Engineer: A phenylalanine on a helix, beside a strand bearing valine and another bearing methionine, marks this site on bacterial translation initiation factor IF-3.

The target sequence is: MEKRYRVNWQIRAKDVRVIDPDGKQIGIMPLREALRKAEEYGLDLVEVAPNADPPVCRIMDYGKFKYIQSKKAQEAKRKQHAATQIKEIKLRPSTDEHDLQIKLRKIKEFLGDGHKTKVRIIFRGRELAHKEVGEGLMQRILQEVSGIGKPDYQPKFEGRQIVVMLSPLSSKG

The starting minibinder is: SYEAERILEELVERFEDFEEEYNNGEEVDIFKLDELQEMVEKWMKRYKKTDPDIKNRVNDLLIEVVLFKFKVLQ

Co-folded model of the target and the binder:
């Protein structure tokens, strides 16, 4: 996530493409000249693309950049954990009432905790001849959780399963 | 080669998608741009011996991705 960059005297290229603090390309020049230009700005020379030909360097305040990068990385981890931590619940079309109530409790718990929850009803063997059983079960699940979650799309049949993604009605803040 | 060009065109399309997001006022995910830069750099390592014109196109793409990343960060 966070990328480490060579800065100032750490840069080893002979020639570099230089970008000024405003994002404008200054041109290709020897490293010593690029370092001198960074000094004129009172800033750092940062090798932002070492694998370019020649390597690309930008004149900028590296300390400020690292701070911004760190803050954005923290925000991204927080958002990614909330958005991509998807819980999954699997059922069979033949799931009995006792097991269904256990599964519903878990679905409600996941949605209450702010997680997106993928619900899959998986058909095996002769169950495929009776898709209406699984469709009925899915509709019942949607009805049972309607107060705390809603489907992102209409449940759809994919191969040997019915799948839906449920989103919480209120995000955990 | 054909494979190298096909992958390059896919990378260009992904970059153009990010540019469209930015131009539409949407928040562009800087970490997905980092991933794109890494993919371009991996392409350059894998196809070092490809046609010079293709290598120049990829180098230009890398520069454009880097410039765009810092534009998004400002």
């Amino acid at each position: 996530m966070e990328k480490r960059y060579r800065v100032n005297w750490q840069i080893r290229a002979k020639d570099v493409r230089v970008i000024d603090p405003d994002g404008k390309q200054i041109g290709i020049m020897p490293l010593r000249e690029a370092l001198r230009k960074a000094e004129e700005y009172g800033l750092d020379l940062v090798e932002v693309a070492p694998n370019a030909d020649p390597p690309v360097c930008r004149i900028m305040d590296y300390g400020k950049f690292k701070y911004i990068q760190s803050k954005k990385a923290q925000e991204a981890k927080r958002k990614q954990h909330a958005a991509t931590q998807i819980k999954e619940i699997k059922l069979r079309p033949s799931t009995d009432e006792h097991d269904l109530q256990i599964k519903l409790r878990k679905i409600k718990e996941f949605l209450g905790d702010g997680h997106k929850t993928k619900v899959r009803i998986i058909f095996r063997g002769r169950e495929l001849a009776h898709k209406e059983v699984g469709e009925g079960l899915m509709q019942r699940i949607l009805q049972e959780v309607s107060g705390i979650g809603k489907p992102d799309y209409q449940p759809k049949f994919e191969g040997r399963q019915i799948v839906v993604m449920l989103s919480p009605l209120s995000s955990k803040g | 080669s054909y494979e190298a060009e096909r992958i390059l065109e896919e990378l260009v399309e992904r970059f153009e998608d990010f540019e469209e997001e930015y131009n539409n006022g949407e928040e562009v995910d800087i970490f997905k741009l980092d991933e794109l830069q890494e993919m371009v750099e991996k392409w350059m390592k894998r196809y070092k011996k490809t046609d010079p014109d293709i290598k120049n196109r990829v180098n230009d793409l890398l520069i454009e991705v880097v410039l765009f990343k810092f534009k998004v960060l400002q």

Analyst: Every structure and outcome here is a prediction, with no binding measurements behind it.

Engineer: What does I7T+I63V do? Binder Ile7 has no steady contact, and Ile63 rests against target Arg17.

Analyst: It ranks about level with the start, which stays. Thr7 makes no contact and Val63 still meets Arg17, so the lost carbon seems dispensable.

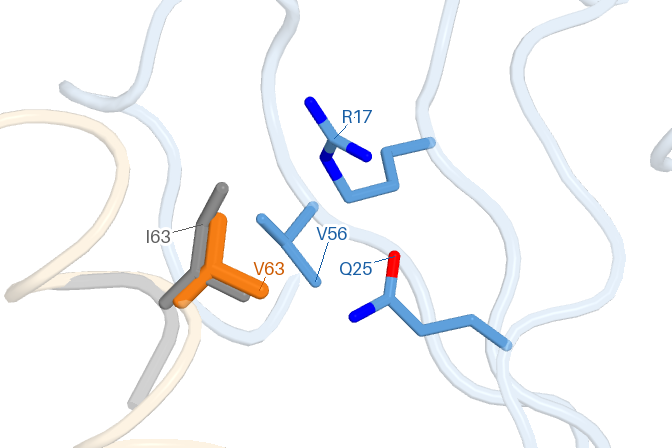
I63V near target Arg17, Gln25 and Val56, with the old side chain gray, the new one orange and the target blue. Only one of the repeated predictions is pictured each time, with dashes for its possible hydrogen bonds; only those that persist from model to model count as bonds in the text.

Engineer: And D29N+Q37M? Binder Asp29 has no steady contact, while Gln37 hydrogen-bonds to the backbone of target Val48.

Analyst: The calculation has no real preference, so neither change is kept. Met37 only grazes target Lys3 and Val48, while binder Lys69 gains a hydrogen bond to target Tyr5, perhaps offsetting the lost one.

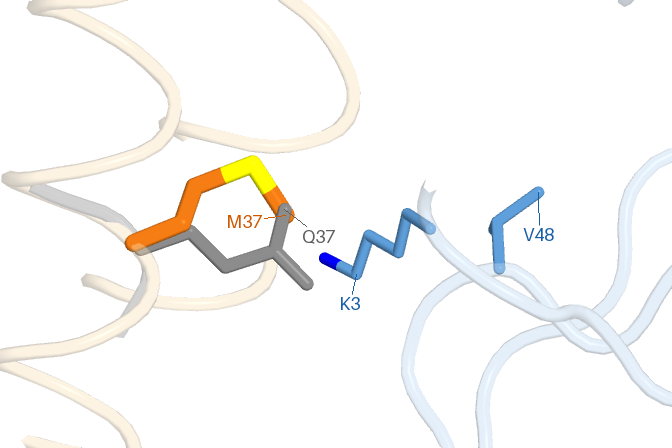
Q37M with target Lys3 and Val48, the old binder overlaid on the new pose.

Engineer: What about E27K+L73I? Binder Glu27 brushes target Lys79, and Leu73 lies against target Phe65 and Lys72.

Analyst: That variant is predicted to bind far worse, and no reliable pose emerges. Lysine might be repelled by the target's lysine-rich helix, or isoleucine's branch near the backbone might fit poorly.

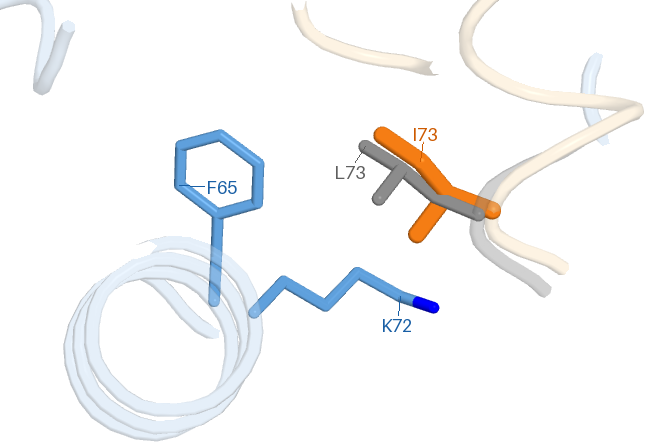
L73I with target Phe65 and Lys72, the variant overlaid on the earlier pose.

Engineer: Take D34Q+F70Y. Binder Asp34 skims target Met1, and Phe70 sits against target Val48, Arg58, Met60 and Phe65.

Analyst: It ranks worse than the start. Gln34 grazes target Lys3 and Tyr5, and Tyr70 packs only against Arg58. A hydroxyl may suit this largely nonpolar patch poorly, though losing the acid could also matter.

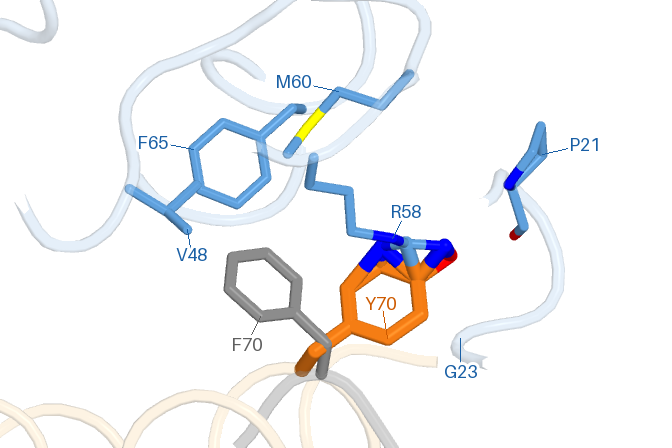
F70Y among target Pro21, Gly23, Val48, Arg58, Met60 and Phe65.

Engineer: How does F31I+F70L fare? Binder Phe70 covers that patch, and Phe31 touches target Met1, Lys72, Ala73 and Ala76.

Analyst: The calculation favors it, making it the best design so far. Ile31 meets target Ala76 and Lys77, and Leu70 meets Val48 and Arg58. Binder Ile30 also gains target Ala73, and Leu73 gains Gln69. Smaller nonpolar side chains may let the helices settle together, though neither change can be credited alone.

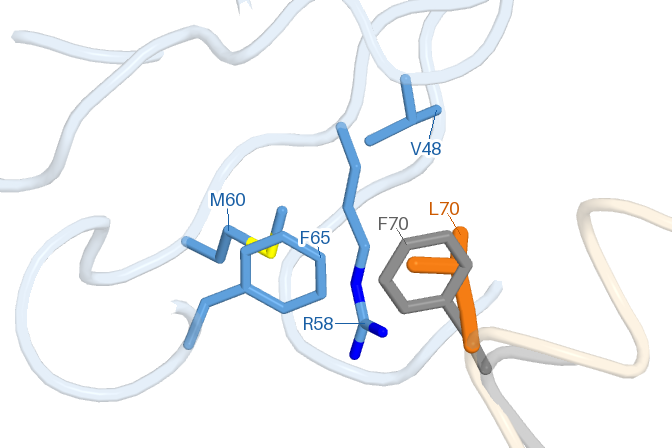
F70L with target Val48, Arg58, Met60 and Phe65.

Engineer: From there, what of D29N+K69F? Binder Asp29 now hydrogen-bonds to target Gln80, and Lys69 just reaches target Tyr5.

Analyst: This variant is predicted to bind better, and both changes carry forward. Asn29 brushes target Ala76 and Gln80, and Phe69 lightly touches Tyr5, Phe65 and Gln69. Binder Asp34 gains a salt bridge to target Lys3, and Ile30 and Ile31 add packing. Removing a positive charge near Lys3 plausibly helps, but that effect is not isolated.

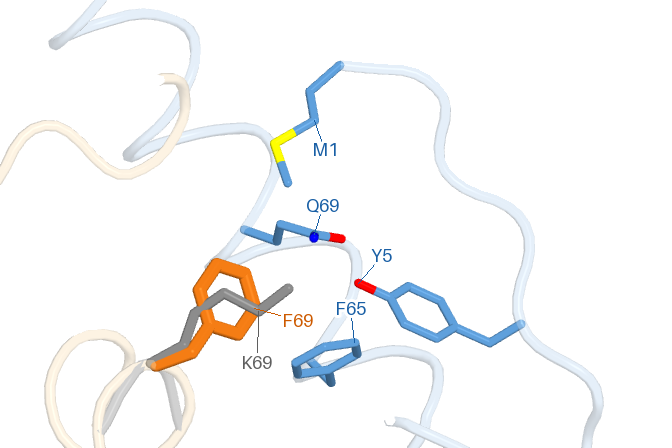
K69F with target Met1, Tyr5, Phe65 and Gln69.

Engineer: What happens with E38D+L67Q? Binder Glu38 has no steady partner, and Leu67 leans on target Ile19 and Gln25.

Analyst: It ranks better and becomes the best design so far. Asp38 forms a salt bridge with target Lys3. Gln67 keeps the packing and adds hydrogen bonds to target Gln25 and the Gly23 backbone, so an amide seems to suit this polar edge. Binder Glu41 also engages the target's Ala49 to Asn51 stretch more fully. Either change could drive the gain.

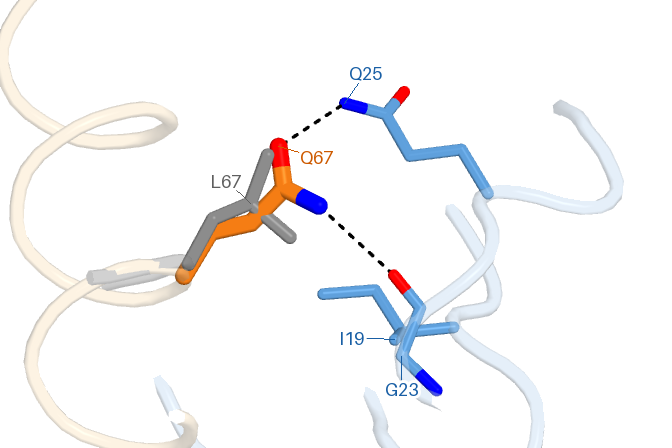
L67Q with target Ile19, Gly23 and Gln25.

Engineer: Consider V72A+L73E. Binder Val72 grazes target Lys72, and Leu73 contacts target Phe65, Ile68 and Gln69.

Analyst: The calculation strongly disfavors it. Ala72 makes a backbone hydrogen bond to target Lys72. Glu73 pairs with target Arg58 and still touches Phe65, but loses Ile68 and Gln69, and packing slips elsewhere. The salt bridge probably cannot repay the lost nonpolar contact.

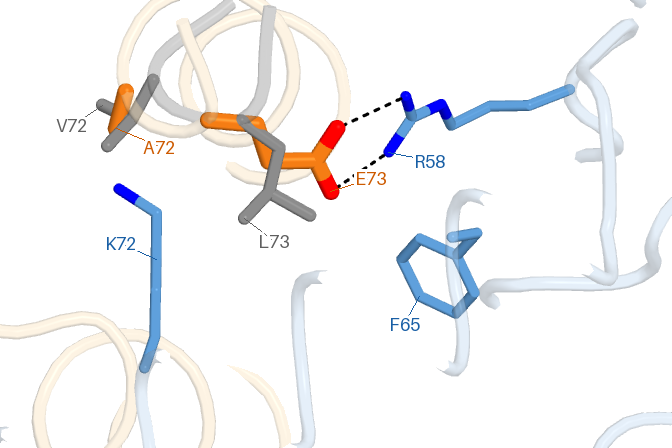
V72A+L73E with target Arg58, Phe65 and Lys72, the old binder overlaid on the new pose.

Engineer: And N23D+Q37E? Binder Asn23 has no steady contact, and Gln37 bonds to the target Val48 backbone.

Analyst: It ranks far below the best design so far. Asp23 stays clear, while Glu37 trades the backbone bond for a salt bridge to target Lys3. Binder Ile31 and Glu41 lose some packing. Glutamate cannot donate a hydrogen bond and, unlike neutral methionine, may be pulled toward Lys3 at its neighbors' expense.

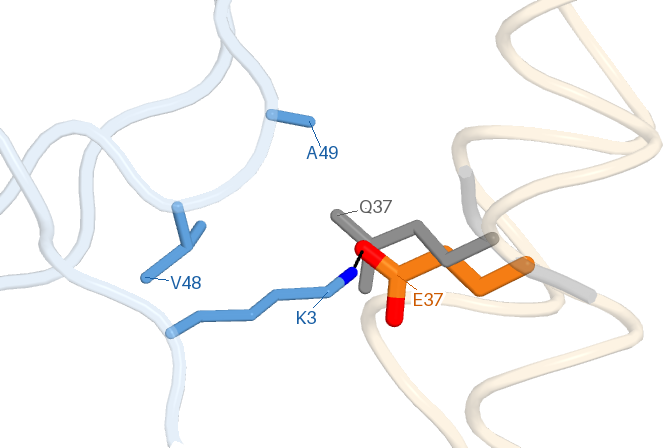
Q37E with target Lys3, Val48 and Ala49.

Engineer: What does K32Y+V66I give? Binder Lys32 lacks a steady contact, and Val66 sits on target Val48 and Ala49.

Analyst: Predicted binding is worse. Tyr32 hydrogen-bonds to target Gln80 and Ile66 keeps both partners, but binder Phe69 loses target Phe65. The extra bulk at 66 may nudge the helix outward, though the contacts leave this unsettled.

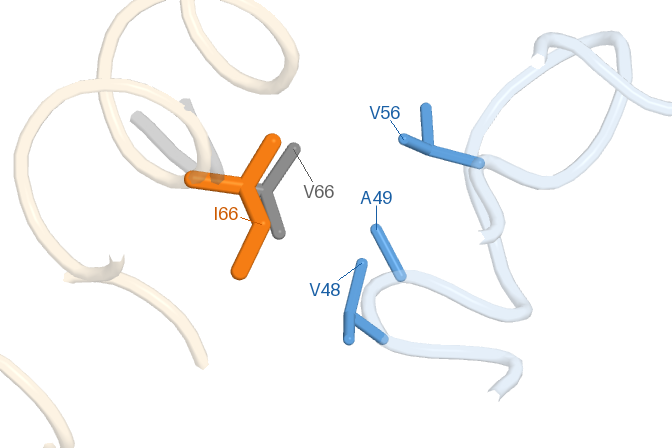
V66I with target Val48, Ala49 and Val56.

Engineer: How about E10D+R14F, at two first-helix positions without steady target contacts?

Analyst: The ranking hardly moves, and neither change is kept. Neither new residue engages the target, which likely explains it.

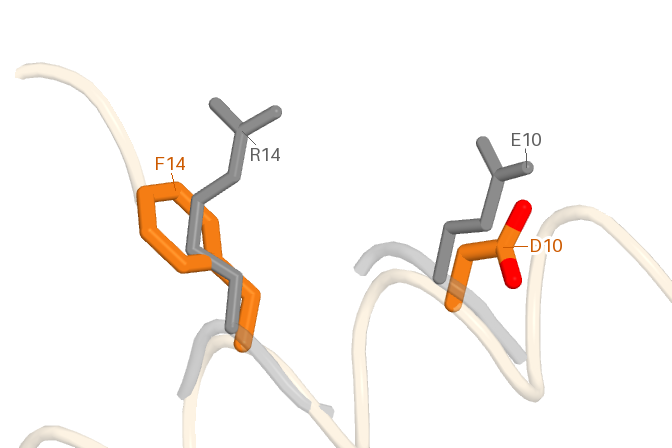
E10D+R14F, with no target residue near enough to draw.

Engineer: And E10D+F18Y? Binder Phe18, like Glu10, has no steady target contact.

Analyst: It is predicted to bind about as well, so the best design so far stands. Both residues remain off the interface, and a new contact between binder Phe69 and target Gln69 brings no evident benefit.

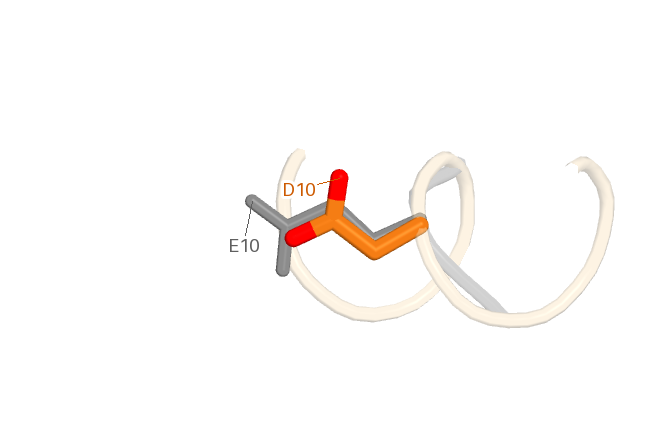
E10D, with no target residue within drawing range.

Engineer: Take E41Q+K55Q. Binder Glu41 lies along target Ala49, Pro50 and Asn51, hydrogen-bonding to both the backbone and side chain of Asn51. Binder Lys55 forms a salt bridge with target Asp53.

Analyst: The variant ranks much worse. Gln41 keeps only Asn51, without the backbone bond, and Gln55 loses its partner. Binder Gln37 also loses its bond to target Val48. Both charged residues probably help hold this loop, though their shares are unknown.

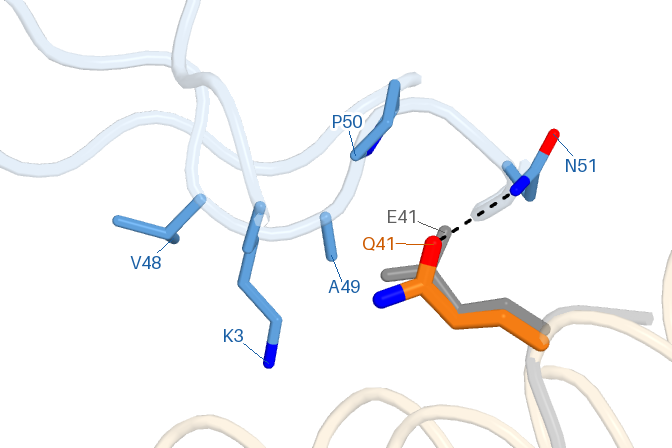
E41Q with target Lys3, Val48, Ala49, Pro50 and Asn51.

Engineer: What about F69L+L70Y? Binder Phe69 rests on target Phe65, and Leu70 now touches target Val48, Arg58, Met60 and Phe65.

Analyst: It is heavily disfavored by the calculation. Leu69 has no steady contact, and binder Val66 loses target Ala49. Tyr70 keeps all of leucine's partners, so lost contact there is no explanation. Its bulk or hydroxyl may be costly, as may losing the ring at 69.

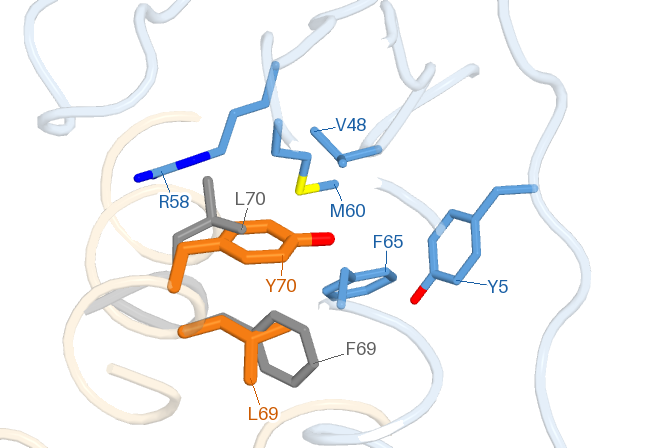
F69L+L70Y with target Tyr5, Val48, Arg58, Met60 and Phe65, the old binder overlaid on the new pose.

Engineer: And Q37E+E41D? Binder Gln37 holds the target Val48 backbone, and Glu41 spans target Ala49 to Asn51.

Analyst: This one is predicted to bind far worse. Glu37 again pairs with target Lys3. Asp41 keeps Asn51 but loses its backbone bond, Ala49 and Pro50, perhaps for lack of reach. Both variants with Glu37 fare badly, so Asp41's own cost is uncertain.

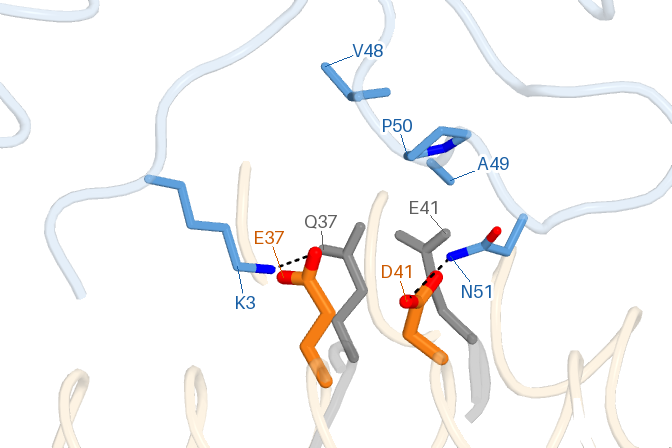
Q37E+E41D with target Lys3, Val48, Ala49, Pro50 and Asn51.

Engineer: Which design comes out best overall?

Analyst: The one carrying F31I+F70L, D29N+K69F and E38D+L67Q. It ranks far better than the start, with a confidently predicted interface.

Its sequence is: SYEAERILEELVERFEDFEEEYNNGEEVNIIKLDELQDMVEKWMKRYKKTDPDIKNRVNDLLIEVVQFFLKVLQ

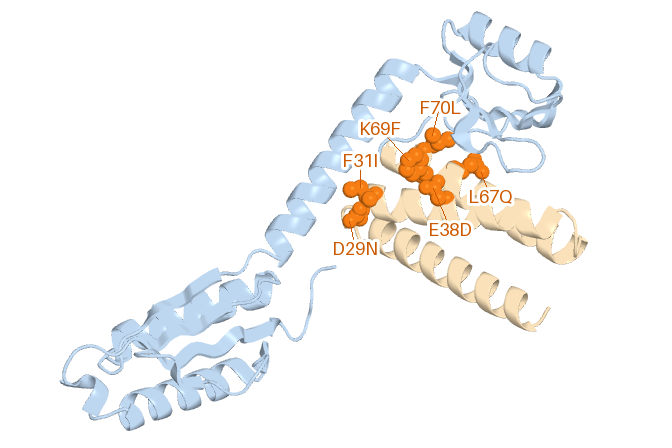
The final complex, with the target pale blue, the binder pale orange and side chains that differ from the start as orange spheres.

Engineer: So what does this target want from a binder?

Analyst: The predictions favor a nonpolar center: binder Val66 and Leu70 over target Val48, and Phe69, Leu70 and Leu73 around target Phe65. Binder Ile30 and Ile31 cover the target helix near Ala73.

Around that, they favor matched polar partners: binder Asp34 and Asp38 for target Lys3, Gln37 for the Val48 backbone, Glu41 for Asn51, Lys55 and Asn59 for Asp53, and Gln67 for Gly23 and Gln25. The first-helix positions varied seem to matter little.

They disfavor variants with glutamate at binder position 37, tyrosine at 70, isoleucine at 66, or replacements for Glu41 or Leu73, though each came with a second change. A new salt bridge appears to be a poor trade when it displaces packing.